A tryptophan in a loop beside a charged helix marks this site on a protein-tyrosine-phosphatase from the PVC group. The binder is a nanobody, numbered sequentially along its chain, as is the target.

Target: MGLFNKKFTIVVACKANITRSAYLHGYMEHYLKEHLPYARKKIRILSAGVKARSGGSASQVVKHVAKVNGFNLRSHHSDPFSKKLVKQADVILLMEQWQKDALLEHFPKAKDKTFLLTEYLWHGDTKDICDIPDPTGQNTADYEEFIAVAHAEIDRIFRELGREGII

Starting nanobody and first lead: QVQLQESGGGLVQAGGSLRLSCAVSGIIFSKALLYWYRQAPGKQRELVAIIQPLDRTRYADSAKGRFTISRDNTKNTVYLQMDNLKPEDTAVYYCNAWWGGRDYWGQGTQVTVSS

The predicted pose of the binder on its target:
């Protein structure tokens, strides 16, 4: 049955859908394949950008980092949000507060399913909820920090989705 | 084979301090999510603290300001420094690693705080 029913759909998004959310999209799919293969039948990953254009490739930096981490972003194409995409989402994960605010200005009905990545299924102190800064045009250390945070937050989220019975 | 071994528990008077240790083997320690949980008699196991890669830490409300999670990547050991202990902190404390899509648990160490 979940057979023809929709999967639990996660939309991960940032500004342009070429760096942060492009990497996160690929990493989440890689994580499911490597560590939670049975959950792939239950979860669909999509990505978008609040200021994205359609059809852009992932940035060369995150393409390289993906390859080093055992996956590729060659087939990634950026997408803007649409009413259809927002409706499909069970949860929408943004990198920065201003992106969440921008999304909800256009799609106020998504309020109860839109979170920062660091906020979603977080059970600790709300002071630990924070933005994930754009590493684009920054030094190597800023990219390394983004990758470390992205991996850790995705690990946490998939663990928590398992505890909630979604996967 | 993944193994976690806690130590450092014991009896302490209220207001006192303890430092728990958990030695971890069989994983890439620096990339793992490492947790401390506790379980008091008759209660559910509850989160105390998390340490993420790059030593990013997060705490449950009950632990914030009193407990400090840390790790030493050269010894593959995660620590929980517990200060200003209260009788309600009495519990078995468990080390936990989430790695490779699986949970790994230690056997636990008893902490007893007398009033």
């Amino acid at each position: 049955m979940g057979l023809f029913n929709k999967k639990f759909t996660i939309v991960v998004a940032c500004k342009a859908n070429i760096t942060r959310s492009a990497y996160l999209h690929g990493y989440m799919e890689h994580y499911l394949k490597e560590h939670l293969p049975y959950a792939r039948k239950k979860i669909r990953i999509l990505s978008a950008g609040v200021k994205a254009r359609s059809g852009g490739s992932a940035s060369q930096v995150v393409k390289h980092v993906a390859k080093v981490n055992g996956f590729n972003l060659r087939s990634h194409h950026s997408d803007p949000f649409s009413k259809k995409l927002v409706k499909q989402a069970d949860v929408i994960l943004l990198m920065e507060q201003w992106q969440k605010d921008a999304l909800l200005e256009h799609f106020p009905k998504a309020k109860d399913k839109t979170f920062l990545l660091t906020e979603y299924l977080w059970h600790g102190d709300t002071k630990d909820i924070c933005d994930i800064p754009d590493p684009t045009g920054q030094n190597t250390a800023d990219y390394e920090e983004f990758i470390a945070v992205a991996h850790a937050e995705i690990d946490r989220i998939f663990r928590e989705l398992g505890r909630e019975g979604i996967i | 084979q993944v193994q976690l071994q806690e130590s450092g528990g014991g009896l302490v008077q209220a207001g006192g301090s303890l430092r728990l240790s958990c030695a971890v083997s069989g994983i890439i320690f620096s990339k793992a999510l490492l947790y401390w949980y506790r379980q008091a008699p008759g209660k559910q196991r509850e989160l105390v603290a998390i340490i993420q890669p790059l030593d990013r830490t997060r705490y449950a409300d009950s632990a914030k300001g009193r407990f400090t999670i840390s790790r030493d990547n050269t010894k593959n050991t995660v620590y929980l420094q517990m200060d200003n202990l209260k009788p309600e902190d009495t519990a078995v404390y468990y080390c936990n690693a989430w790695w490779g899509g699986r949970d790994y648990w230690g056997q636990g160490t008893q902490v007893t705080v007398s009033s």

All structures and outcomes here are computed by a predictive model, not measured.

What does W98->Y do in CDR3, where the tryptophan lies against target D155 and R159 and hydrogen-bonds to target Y31 and the D155 backbone? The predicted effect is neutral, and the lead stays. Tyrosine loses the backbone bond but keeps the rest, so a smaller aromatic ring seems sufficient.

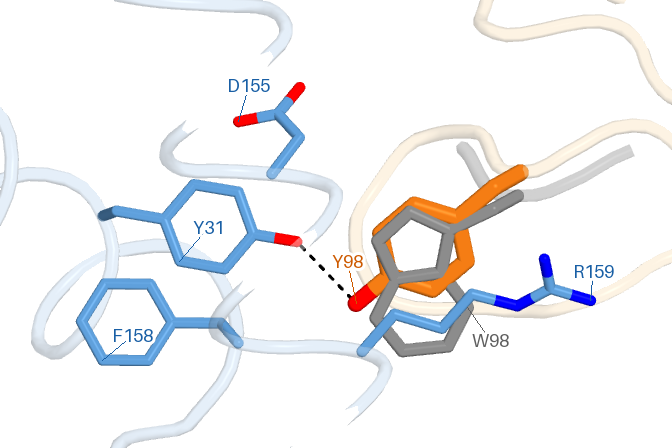
W98->Y near target Y31, D155 and R159, with the old side chain gray, the new one orange and the target blue. These views use one predicted model apiece and draw its polar contacts as dashes; the text counts only contacts that most of the models share.

How does Y59->F/G100->I fare, given that Y59 in CDR2 shares a backbone hydrogen bond with target D125 and G100 in CDR3 grazes target H35? It ranks worse and cannot be placed reliably. Phenylalanine could keep a backbone bond, so crowding by isoleucine is plausible, though unproven.

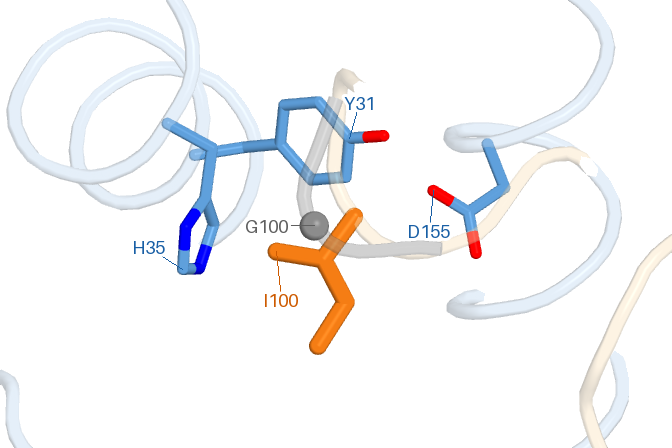
G100->I near target Y31, H35 and D155.

What about R58->L in CDR2? The arginine bonds to the target's T118 backbone, rests against W122 and D128, and forms a salt bridge with E153, close to the like-charged R156. The candidate is predicted to bind more weakly, and its position is uncertain. Losing the polar bonds probably costs more than relieving the repulsion gains.

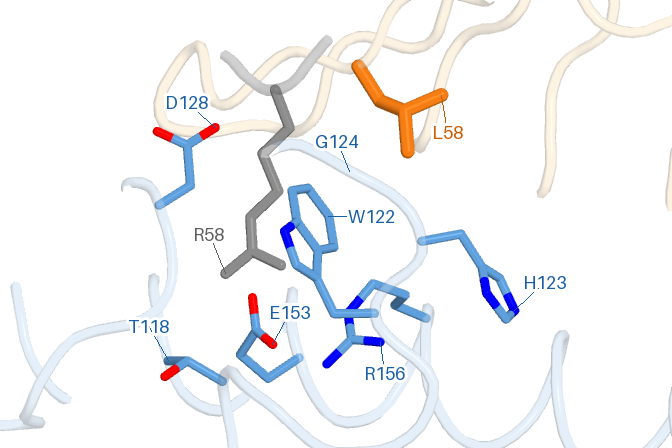
R58->L near target T118, W122, E153 and R156.

And R58->L/Y59->F, which alters both that arginine and the neighbor bonded to target D125? The calculation disfavors it and finds no dependable arrangement. The arginine's loss could alone account for this.

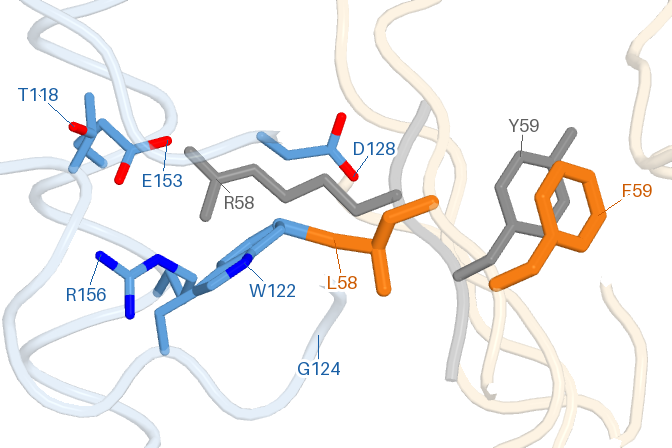
R58->L/Y59->F near target T118, W122, D128 and E153.

What follows from L33->Y/D103->T? L33 in CDR1 lies against target A152, D155 and R156, while D103 in CDR3 forms a salt bridge with target R159. The predicted effect is strongly negative, leaving the binding mode unresolved. Tyrosine may crowd the helix, and threonine lacks the pairing charge; either could be responsible.

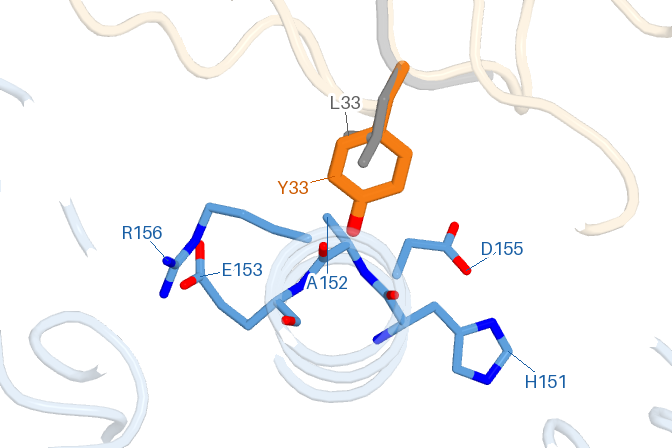
L33->Y near target A152, D155 and R156, overlaid on the earlier design's pose.

Where does L54->P/W99->Y rank, when L54 in CDR2 contacts target A148 and W99 in CDR3 has no stable partner? It ranks far better and becomes the current lead. P54 only brushes A148 and Y99 still lacks a partner, so contacts do not explain the gain. Proline may stiffen the loop, but neither mutation is isolated.

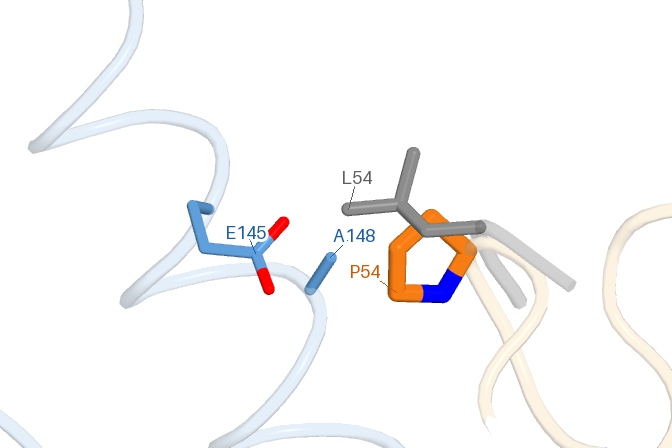
L54->P near target E145 and A148.

What happens with P54->A/N96->Q, which replaces that proline by target A148 and a CDR3 asparagine hydrogen-bonded to target R159? The model finds it much less likely to bind and cannot settle its placement. Alanine may loosen the loop, or the longer amide may overshoot its partner.

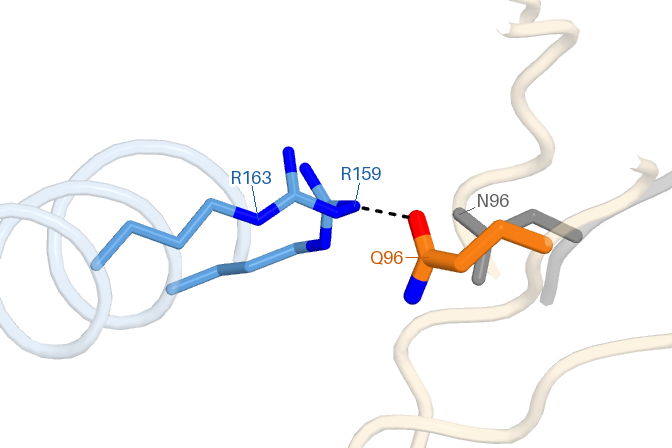
N96->Q near target R159 and R163.

How does T57->N turn out, at a CDR2 position with no consistent target contact? It ranks far worse. N57 grazes target D128, and the binder's Y37 gains a hydrogen bond to target R163, neither of which explains the drop. The branched threonine may support the local fold.

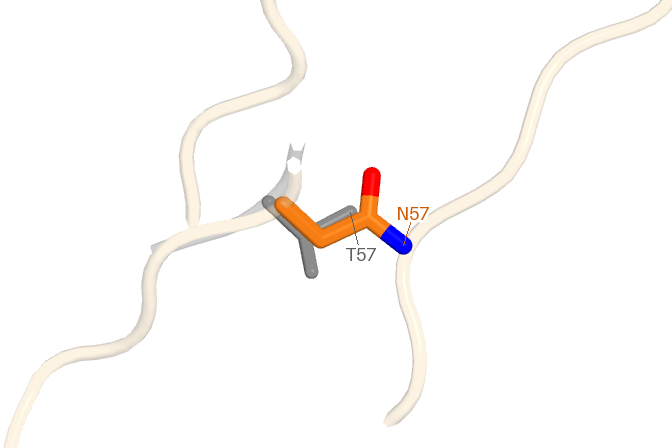
T57->N, with no target residue close enough to draw.

What of L33->I/P53->V, with L33 against target D155 and R156, and P53 in CDR2 lightly touching target A148 and A152? The calculation strongly disfavors it and offers no trustworthy complex. Branching near the backbone may fit poorly against the helix, or the loop may need its proline.

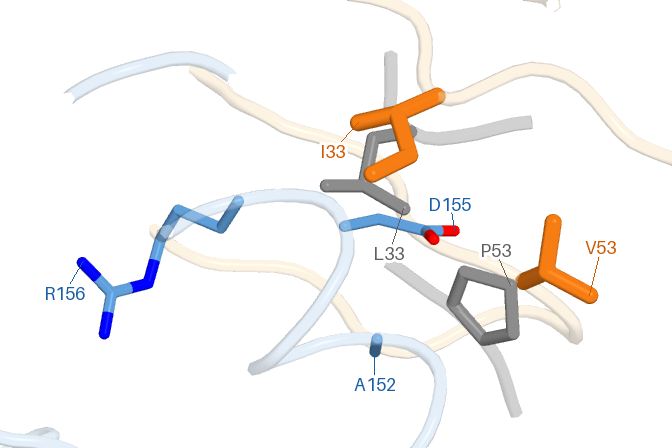
L33->I/P53->V near target A152, D155 and R156.

How does L33->G/W98->Y compare? It changes the same leucine and the tryptophan that contacts target Y31, D155 and R159. It is predicted to bind more tightly and becomes the current lead. G33 just reaches target A152, and Y98 stays against D155 and R159 without the tryptophan's hydrogen bonds.

Elsewhere, the binder's K31 gains target A148 and H151 and its Q52 gains target W122, while its Y35 and Y37 lose contacts with target R159. Removing the leucine may let the nanobody reseat on the helix. W98->Y alone was neutral, which hints at the glycine, but that was in an earlier lead.

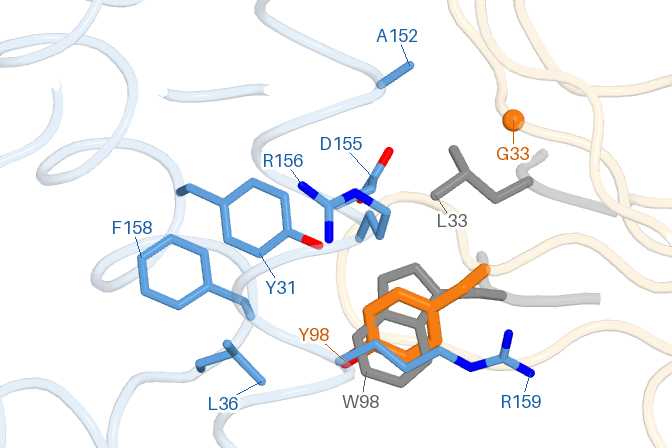
L33->G/W98->Y near target A152, D155, R156 and R159.

What does N96->R/Y98->K do, when N96 bonds to target R159 and Y98 lies against target D155 and R159? The predicted effect is strongly negative, with no clear docking. Both new side chains bring positive charge toward R159, so repulsion is a likely contributor, along with the lost ring.

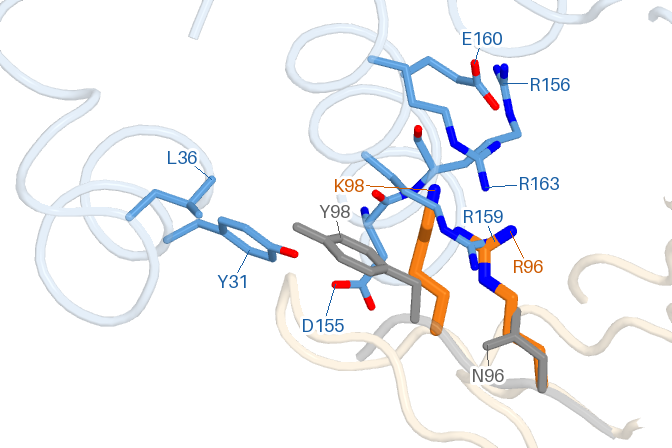
N96->R/Y98->K near target D155, R159 and R163, overlaid on the earlier design's pose.

Where does P54->L/Y98->W land, restoring starting residues where P54 now meets target E145 and Y98 covers target D155 and R159? It ranks far worse and has no reliable placement. Since the two aromatics were once interchangeable, the lost proline is the likelier cause, though tryptophan may suit the shifted interface less.

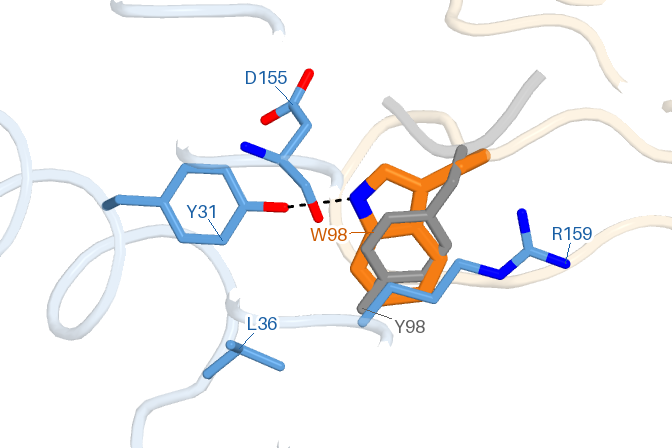
Y98->W near target Y31, D155 and R159.

What is the effect of R56->T/G101->V? R56 in CDR2 now holds much of R58's original place, lying against the target's T118 and W122, bonding to the D128 backbone and pairing with E153 near R156. The G101 backbone in CDR3 bonds to target Y31. The candidate is predicted to bind much more weakly, in an uncertain orientation. Threonine cannot form the salt bridge, and valine may distort CDR3; their shares are unknown.

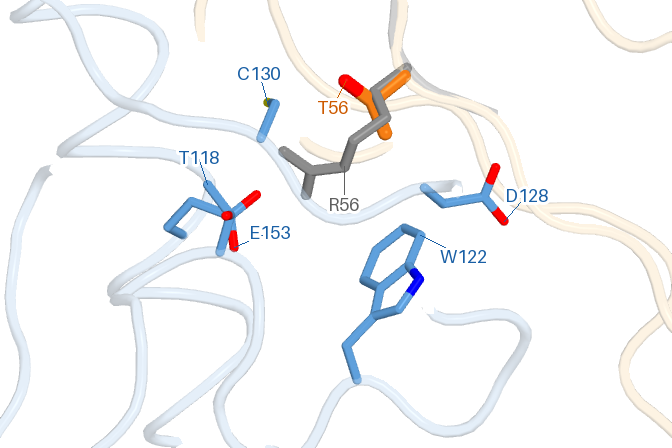
R56->T near target T118, W122, D128 and E153, overlaid on the earlier design's pose.

What about G101->P alone, at that backbone bond to target Y31? The calculation strongly disfavors it and yields no convincing complex. Proline has no amide hydrogen and, like valine, restricts the backbone, so the loop probably needs glycine's freedom.

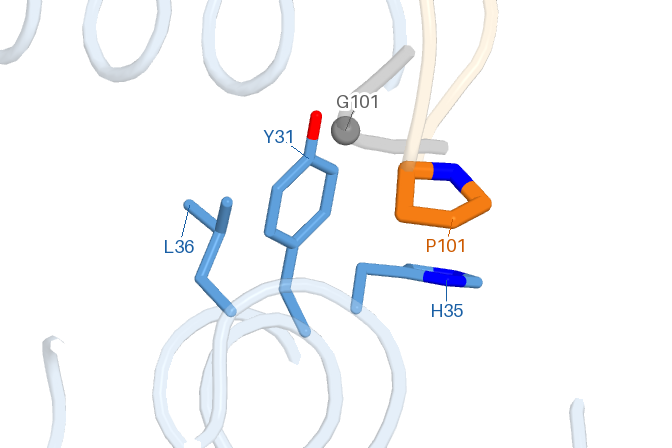
G101->P near target Y31, H35 and L36, overlaid on the earlier design's pose.

How does Q52->M fare in CDR2, where glutamine touches target W122 and hydrogen-bonds to target E153? It is predicted to bind more tightly and becomes the current lead. M52 gives up the bond but nestles among target W122, A152, E153 and R156, while the binder's R56 gains a bond to the target's T118 backbone. Flexible, nonpolar methionine probably fills this hollow better, since even charged side chains have greasy stems.

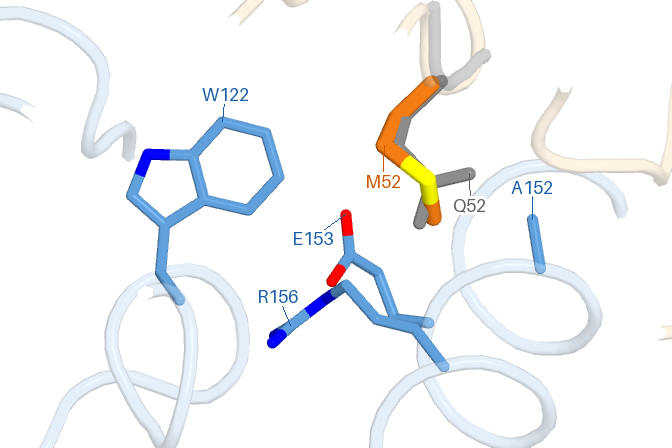
Q52->M near target W122, A152, E153 and R156.

What comes of R58->I/Y99->I, with R58 now along target W122, H123 and G124, and Y99 grazing target D155? It ranks worse. I58 keeps W122 and G124 but loses H123, while I99 brushes target Y31 and D155. As with leucine earlier, a shorter nonpolar residue may replace arginine poorly, though the mutation at 99 could contribute.

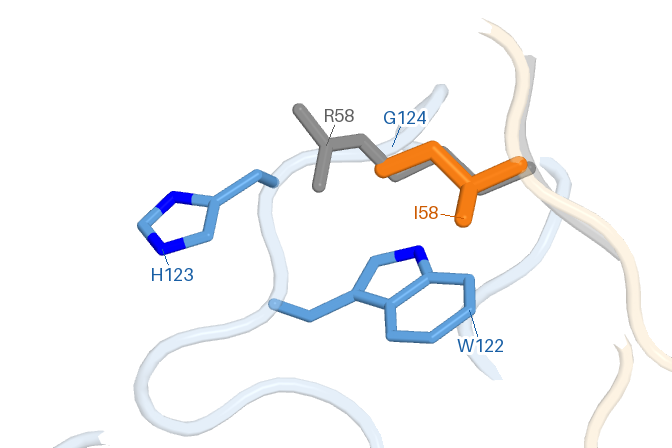
R58->I near target W122, H123 and G124.

The best design overall carries L33->G/Q52->M/L54->P/W98->Y/W99->Y. It ranks far better than the start, and its modelled interface is confident.

Its sequence: QVQLQESGGGLVQAGGSLRLSCAVSGIIFSKAGLYWYRQAPGKQRELVAIIMPPDRTRYADSAKGRFTISRDNTKNTVYLQMDNLKPEDTAVYYCNAYYGGRDYWGQGTQVTVSS

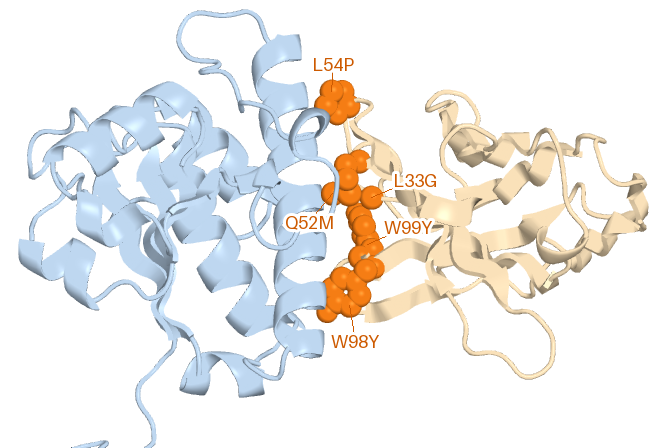
The final complex, with the target pale blue, the binder pale orange and the changed side chains as orange spheres.

The predictions favor a binder that engages both the target's W122 loop and the neighboring helix. Around W122, they favor nonpolar I50 and M52, with arginines at binder positions 56 and 58, one reaching target E153 and the loop backbone. The binder's K64 pairs with target D125, and its P53, P54 and K31 follow the helix from target E145 to A152.

Target R159 is best met by an aromatic ring at binder position 98, a short amide at 96 and an acid at 103. Glycine is favored at 33, against the helix, and at 100 and 101, where the backbone bonds to target H35, D155 and Y31.

The clearest things to avoid, each disfavored on its own, are leucine at 58, asparagine at 57 and proline at 101. Paired mutations also caution, less conclusively, against bulk at 33 or 100, losing either CDR2 proline or R56, and placing positive charge near target R159.